Target: chemotaxis protein CheW from Chungangia koreensis

Target sequence: MGEEVTMKIVVFQLKGKNYGVELQYIRSIEKVREIRELPQTPVFFRGIINMRGEIISIIDLAEYFNLGKISFSEENFVIITQHDDLVVGLMVDVATDVLDIDSSLINETPSIITEKYIEGILNLEDKMIVMLNLPAILERDEIMKAKDLSELAN

Starting minibinder sequence: MLREEAEELVREYEEIVENNPSLLDSFYFKPVVFGIGALENMLKNGASDDKLRKQLRFIVRIIREMEDDFDEEEKKAVEELKELAERILQ

Co-folded model of the target and the binder:
Amino acid sequence: MGEEVTMKIVVFQLKGKNYGVELQYIRSIEKVREIRELPQTPVFFRGIINMRGEIISIIDLAEYFNLGKISFSEENFVIITQHDDLVVGLMVDVATDVLDIDSSLINETPSIITEKYIEGILNLEDKMIVMLNLPAILERDEIMKAKDLSELAN
Amino acid sequence: MLREEAEELVREYEEIVENNPSLLDSFYFKPVVFGIGALENMLKNGASDDKLRKQLRFIVRIIREMEDDFDEEEKKAVEELKELAERILQ
């Protein structure tokens, strides 16, 4: 008897493609009207938001992956993430669903591959989902510096 | 024979990445690396023709889903792999 290992993921889109992250790293999914831009920031840093007194750095995830900048709109999708003490908002094109998946369906990285941002590819009947390694992304020096920028803007 | 043809795809992939190792570091190309890596593991483990065929179809799907995100070198590389996979599946 193979024990099925299920996981919950949040599915979102960047430039029409489906991506997934494990729900355990997600504090909330927000639609925000205004993101306050700051001067002299990295190209993927879109600015900050104030959530009930908490200043949160907003990273354009599409720009971070060099997929092209997400356009500001009247409602911007932001996934508020948390890993240890690091809280960062990820701007995405659309946040769509929370799914329960069988992790055995993921085509996982062969051990020889050094990619850190993608942990696997999930092949569902109607779509493909690129599974992201959120801890690896959040721990990058560039993302850590964006957190420092939000602290300065406070 | 399907197994031999799938092994040819893996060898073509290996030659492509040997000639352009930066592909292995590309975010856009990485899904292709995962798909072919799984095919290689299936070949190593003696997977059935049915499983090999399903994986080849998935590799083609990966390339089609990602193709508008590829740069010119990536497009050239995946087109070679996609064409070979499609011939094998005919």
């Amino acid at each position: 008897m193979g024990e099925e290992v299920t996981m919950k993921i949040v599915v979102f889109q960047l430039k029409g493609k489906n991506y997934g992250v494990e729900l355990q790293y997600i504090r909330s999914i927000e639609k925000v009207r205004e993101i306050r831009e700051l001067p002299q920031t990295p190209v993927f840093f879109r600015g900050i938001i104030n959530m009930r007194g908490e200043i949160i750095s907003i990273i354009d995830l599409a720009e971070y992956f060099n997929l092209g900048k997400i356009s500001f709109s009247e409602e911007n999708f932001v996934i508020i993430t948390q890993h240890d003490d690091l809280v960062v908002g990820l701007m995405v094109d659309v946040a769509t669903d929370v799914l329960d998946i069988d992790s055995s369906l993921i085509n996982e990285t062969p051990s020889i591959i050094t990619e850190k941002y993608i942990e696997g590819i999930l092949n569902l009947e109607d779509k493909m989902i690129v599974m992201l390694n959120l801890p690896a992304i959040l721990e990058r020096d560039e993302i850590m510096k964006a957190k420092d920028l939000s602290e300065l803007a406070n | 024979m399907l197994r031999e043809e799938a092994e040819e795809l893996v060898r073509e992939y290996e030659e492509i990445v040997e000639n352009n190792p930066s592909l292995l570091d590309s975010f856009y190309f990485k899904p292709v690396v995962f798909g072919i890596g799984a095919l290689e593991n299936m070949l190593k483990n003696g997977a059935s023709d049915d499983k090999l065929r399903k994986q080849l179809r998935f590799i083609v799907r990966i390339i089609r889903e990602m193709e508008d995100d590829f740069d010119e070198e990536e497009k050239k590389a995946v087109e070679e792999l996609k064409e070979l996979a499609e011939r094998i599946l005919q």

All structures and changes in binding described here are computed predictions, not laboratory measurements.

## Trial 1: Positions 27 and 58

The starting design is the first template, the best design so far. How does it respond to F27L in helix 3 together with F58D in helix 4?

Prediction: Predicted affinity decreases sharply, and the template stays. Binder Phe27 lies against target Tyr19, Phe65 and Ile118, while binder Phe58 covers target Asn107, Ile121, Asn123 and Met128. The variant cannot be placed reliably on CheW. Shrinking one ring and swapping the other for a charge probably spoils hydrophobic packing, though the effects cannot be separated.

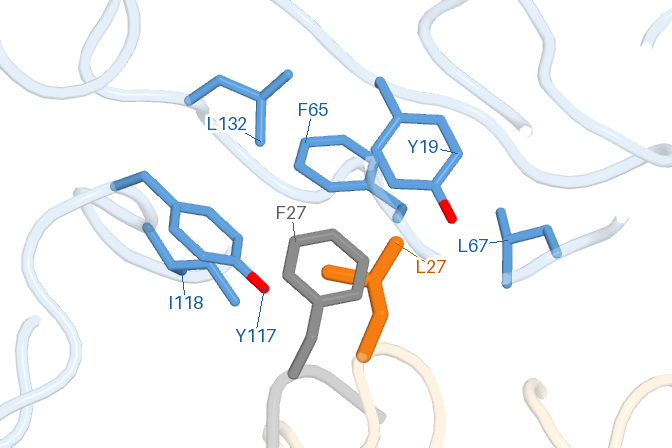
F27L, with the old side chain gray, the new one orange and target residues, including Tyr19, Phe65 and Ile118, blue. In every panel, a dashed line is a polar contact in that particular model; the description keeps to bonds found in a majority of the models.

## Trial 2: Position 31

What does P31D, in helix 3, do to binding?

Prediction: It is predicted to diminish binding greatly and is discarded. Binder Pro31 rests on target Ile121, whereas the aspartate variant has no dependable binding position. A likely reason is the cost of taking a charged group out of water and setting it against a hydrocarbon side chain.

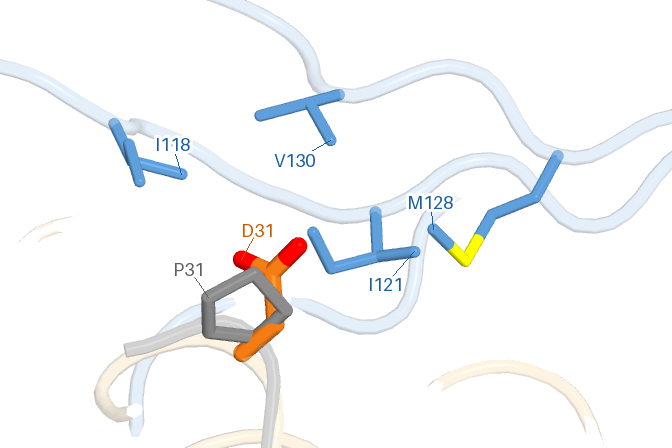
P31D laid onto the template's pose, with target Ile118, Ile121, Met128 and Val130.

## Trial 3: Position 58

How does the design fare with F58N alone?

Prediction: It is predicted to bind worse, so the template keeps Phe58. With the ring that meets target Ile121 and Met128 gone, the binder's placement becomes uncertain. Asparagine is neutral, which suggests that losing the broad nonpolar surface is costly even when no charge is introduced.

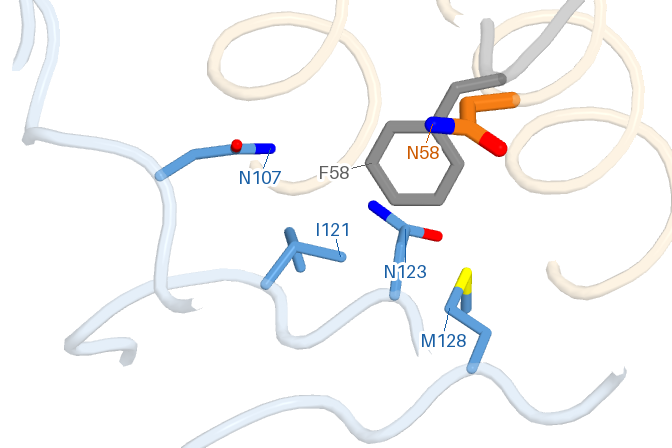
F58N beside target Asn107, Ile121, Asn123 and Met128.

## Trial 4: Position 66

What follows from M66W in helix 4?

Prediction: Predicted affinity increases, and this variant becomes the template. Binder Met66 only grazes target Lys17 and Met128, but Trp66 settles against target Lys17 and Val130. The larger side chain seems to fill space that methionine leaves open. Elsewhere, binder Phe27, Arg61 and Glu65 gain contact with target Tyr117, Met128 and Lys17, respectively.

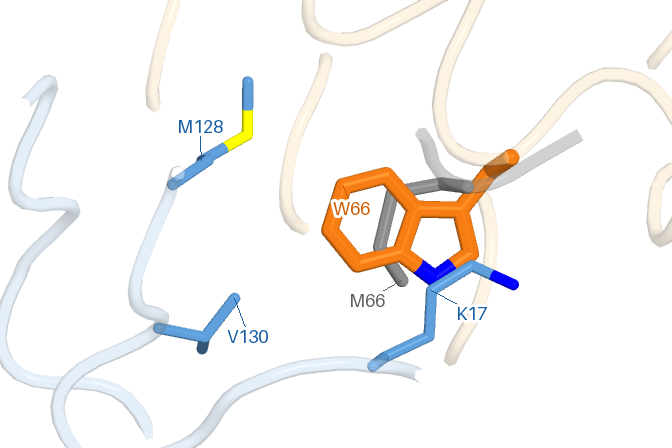
M66W with target Lys17, Met128 and Val130.

## Trial 5: Position 65

How does the neighboring mutation E65A affect the new template?

Prediction: Predicted binding is weaker, and Glu65 is retained. This binder glutamate lies along target Lys17 and Met128, which alanine hardly reaches. Its length probably matters, and its negative charge may also suit the lysine. A hydrogen bond gained between binder Gln55 and target Asn107 does not make up the difference.

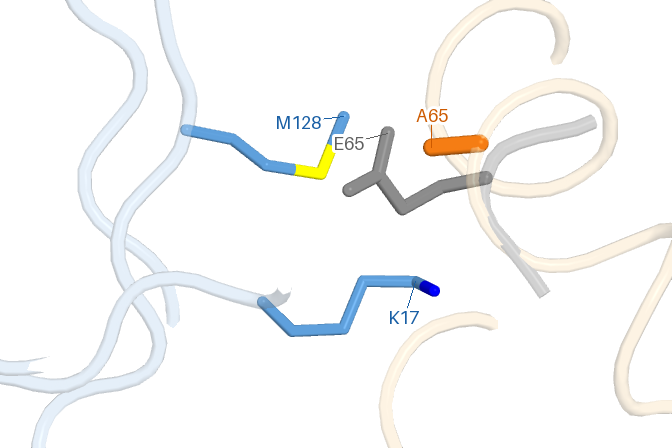
E65A next to target Lys17 and Met128.

## Trial 6: Positions 6 and 61

What happens when A6S in helix 1 accompanies R61W in helix 4?

Prediction: The pair is predicted to boost binding, and both mutations enter the template. Binder Arg61 hydrogen-bonds to target Asn123 and the Leu124 backbone and touches Met128. Trp61 gives up those bonds and lies against target Asp126, Lys127 and Met128. Binder position 6 has no lasting target contact as either residue, so packing by the flat indole ring is the likelier cause, although neither mutation is tested alone.

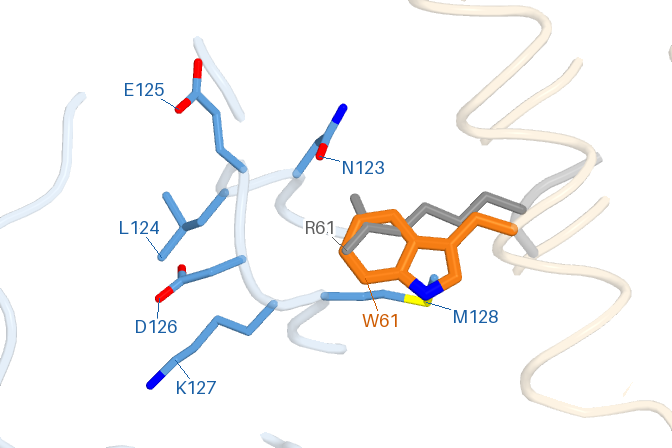
R61W with the target stretch from Asn123 to Met128.

## Trial 7: Position 28

What is the effect of Y28P in helix 3?

Prediction: Predicted affinity increases greatly, and Pro28 is carried forward. Binder Tyr28 leans on target Leu67, which proline only brushes. Binder Trp66 now reaches that leucine, while binder Phe34 loses contact with target Glu108 and binder Gln55 loses its hydrogen bond to target Asn107. These shifts do not explain so large a gain. Proline restricts the backbone and might favor a useful local shape.

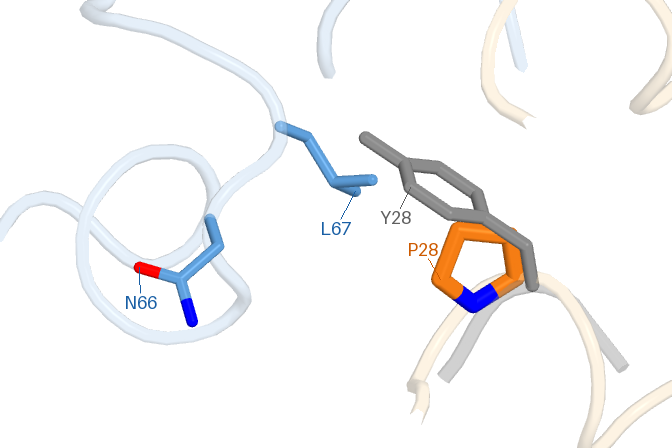
Y28P near target Asn66 and Leu67.

## Trial 8: Position 66

How does exchanging one aromatic residue for another, W66Y, turn out?

Prediction: The variant is predicted to bind worse, leaving Trp66 in the template. Tryptophan spans target Lys17 and Leu67, while tyrosine keeps only Lys17, and binder Asp69 picks up the leucine. Since methionine also trails tryptophan, the site appears to favor the breadth of the fused rings.

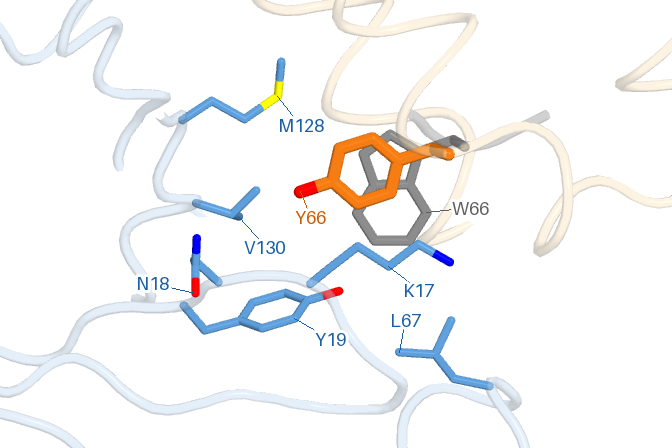
W66Y among target residues including Lys17, Tyr19, Leu67 and Val130.

## Trial 9: Position 67

Does E67Y, in helix 4, alter binding?

Prediction: Predicted affinity is about the same, and the template is unchanged. Neither glutamate nor tyrosine at this binder position makes sustained contact with CheW, so the added ring presumably has nothing to rest against.

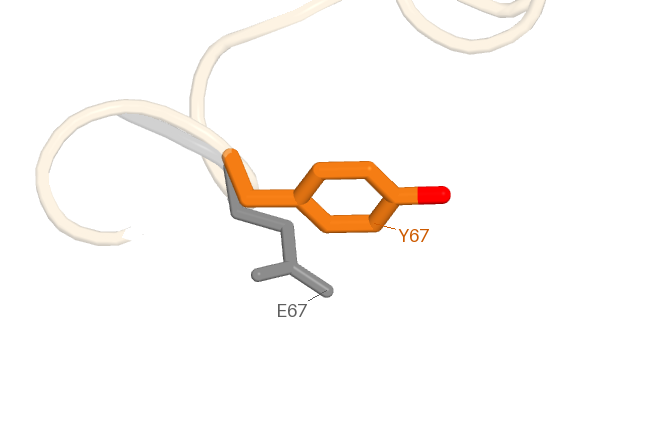
E67Y, with no target residue near enough to draw.

## Trial 10: Position 2

What does L2I in helix 1 do?

Prediction: It leaves predicted binding essentially unchanged and is not kept. Binder Leu2 and Ile2 both lack persistent target contacts, and the two side chains are alike in size and hydrophobicity.

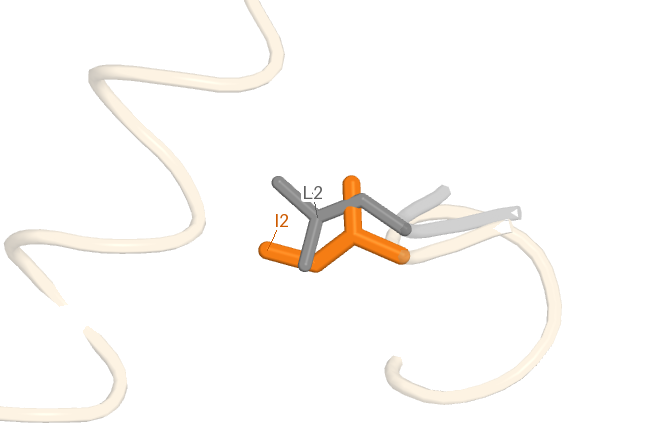
L2I, with no target residue within drawing range.

## Trial 11: Position 69

How does the template respond to D69E in helix 4?

Prediction: Predicted affinity holds roughly level, so Asp69 stays. Binder Asp69 forms a salt bridge with target Lys17. The longer Glu69 instead touches target Leu67, and binder Asp68 takes over the bridge. This handover between neighboring acids may explain why little changes.

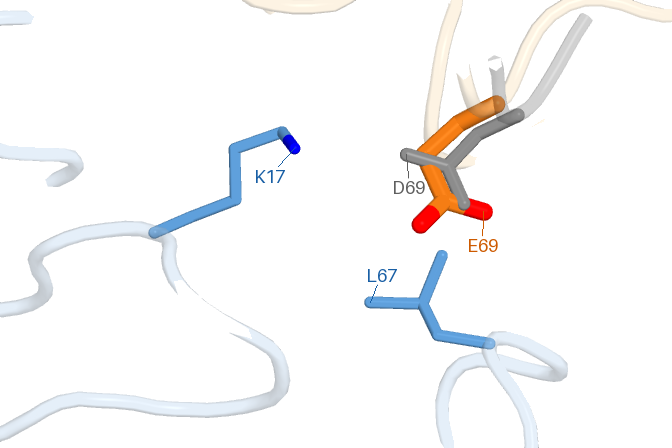
D69E with target Lys17 and Leu67.

## Trial 12: Position 33

What comes of V33M in helix 3?

Prediction: The variant is predicted to bind about as well as the template and is set aside. Binder Val33 meets target Pro110 and Ile113, but Met33 keeps only Ile113. Binder Lys30 gains a salt bridge to target Glu115, which binder Phe34 also now touches. Meanwhile, binder Leu24 and Phe34 lose target Ile112 and Pro110, respectively. Gains and losses along this target loop seem to cancel.

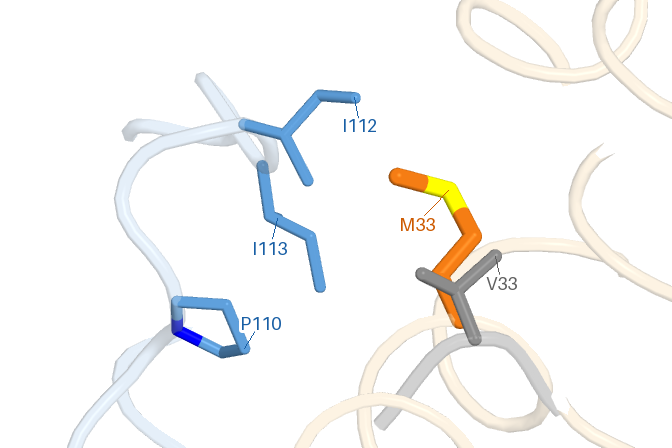
V33M beside target Pro110, Ile112 and Ile113.

## Trial 13: Positions 24 and 65

What is the combined effect of L24F in helix 2 and E65N in helix 4?

Prediction: Predicted binding is far weaker, and neither mutation is kept. In the template, binder Leu24 contacts target Ile112, and binder Glu65 contacts target Lys17 and Met128. The variant's arrangement on CheW is too uncertain to interpret. Shortening and neutralizing residue 65 may hurt, as with alanine, and phenylalanine may crowd the target loop, but the share of each is unknown.

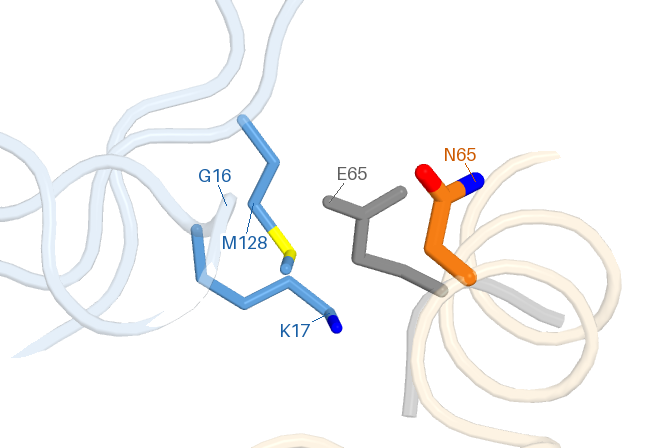
E65N near target Gly16, Lys17 and Met128.

## Trial 14: Positions 34 and 58

How do F34T in helix 3 and F58I in helix 4 fare together?

Prediction: They are predicted to diminish binding severely, so both phenylalanines remain. Binder Phe34 spreads over target Thr109, Pro110, Ile113 and the run from Ile118 to Ile121. Thr34 hydrogen-bonds to target Thr109 but otherwise retains only Ile121. Binder Ile58 keeps target Asn123 while losing Ile121 and Met128. The smaller, branched side chains probably cover too little nonpolar surface, though either mutation could dominate the loss.

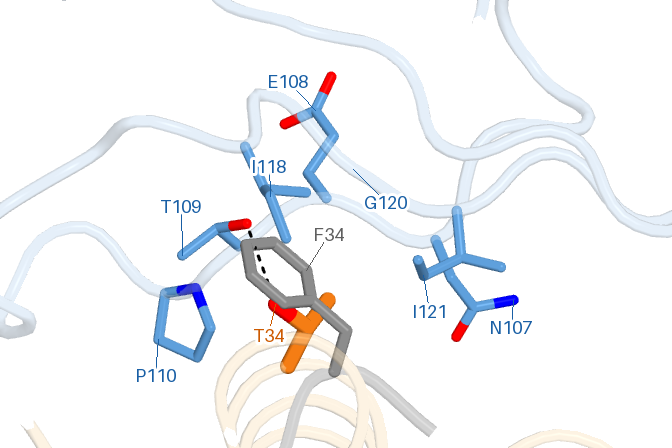
F34T with target residues including Thr109, Pro110, Ile118 and Ile121.

## Trial 15: Position 54

What difference does K54H in helix 4 make?

Prediction: Predicted affinity scarcely moves, and the template retains Lys54. The salt bridge from binder Lys54 to target Glu125 gives way to hydrogen bonds from His54 to target Asn123 and Glu125. One polar arrangement apparently substitutes for the other.

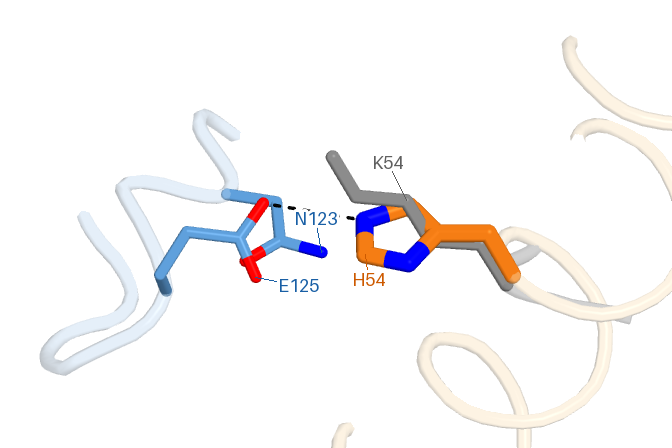
K54H next to target Asn123 and Glu125.

## Trial 16: Position 31

What happens with P31L in helix 3?

Prediction: Predicted binding is stronger, and the variant becomes the template. Binder Pro31 reaches only target Ile121, whereas Leu31 also meets Ile118 and Val130. Leucine seems to fill a hydrophobic patch, which also fits the poor result with aspartate. Nearby, binder Lys30 gains contact with target Ile113, a salt bridge to Glu115 and a hydrogen bond to Tyr117, while binder Phe34 lets go of target Ile121.

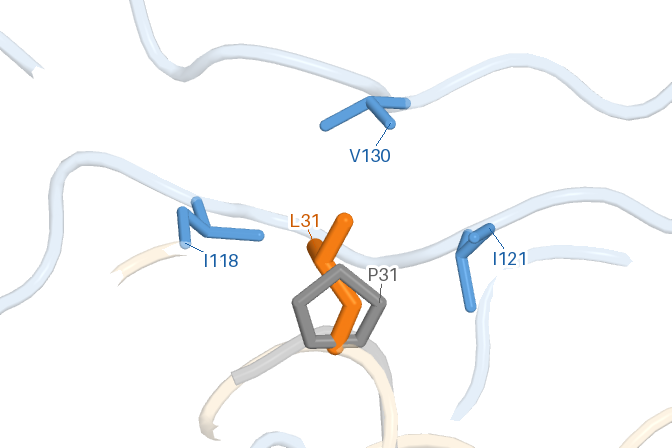
P31L with target Ile118, Ile121 and Val130.

## What the predictions favor

The best design overall carries A6S, Y28P, P31L, R61W and M66W and is predicted to bind far better than the start, with a confidently modelled interface.

Final sequence: MLREESEELVREYEEIVENNPSLLDSFPFKLVVFGIGALENMLKNGASDDKLRKQLRFIVWIIREWEDDFDEEEKKAVEELKELAERILQ

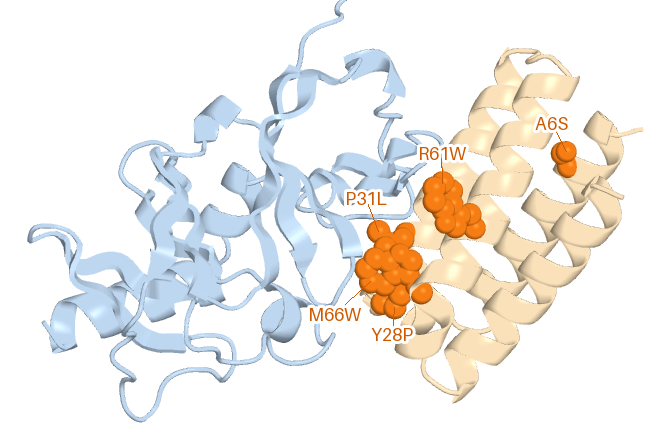
The final complex, with CheW pale blue, the binder pale orange and side chains that differ from the start as orange spheres.

The predictions favor a broad hydrophobic face on binder helices 3 and 4. Binder Phe27, Leu31, Phe34, Phe58 and Ile62 cover the target surface around Ile118, Ile121, Met128 and Val130. Tryptophan is the best residue tried at binder position 66, and it appears to suit position 61, though that evidence comes from a paired mutation. Proline is strongly favored over tyrosine at position 28 despite making little contact.

Around this face, the predictions favor binder Glu65 beside target Lys17, and accept either acid at binder position 69 and lysine or histidine at 54. They disfavor a charge like aspartate's at 31, a small polar residue at 58 and a shorter side chain at 65, as well as replacing Phe58 together with Phe27 or Phe34. The mutations at binder positions 2 and 67, which lack steady contact with CheW, bring no predicted benefit.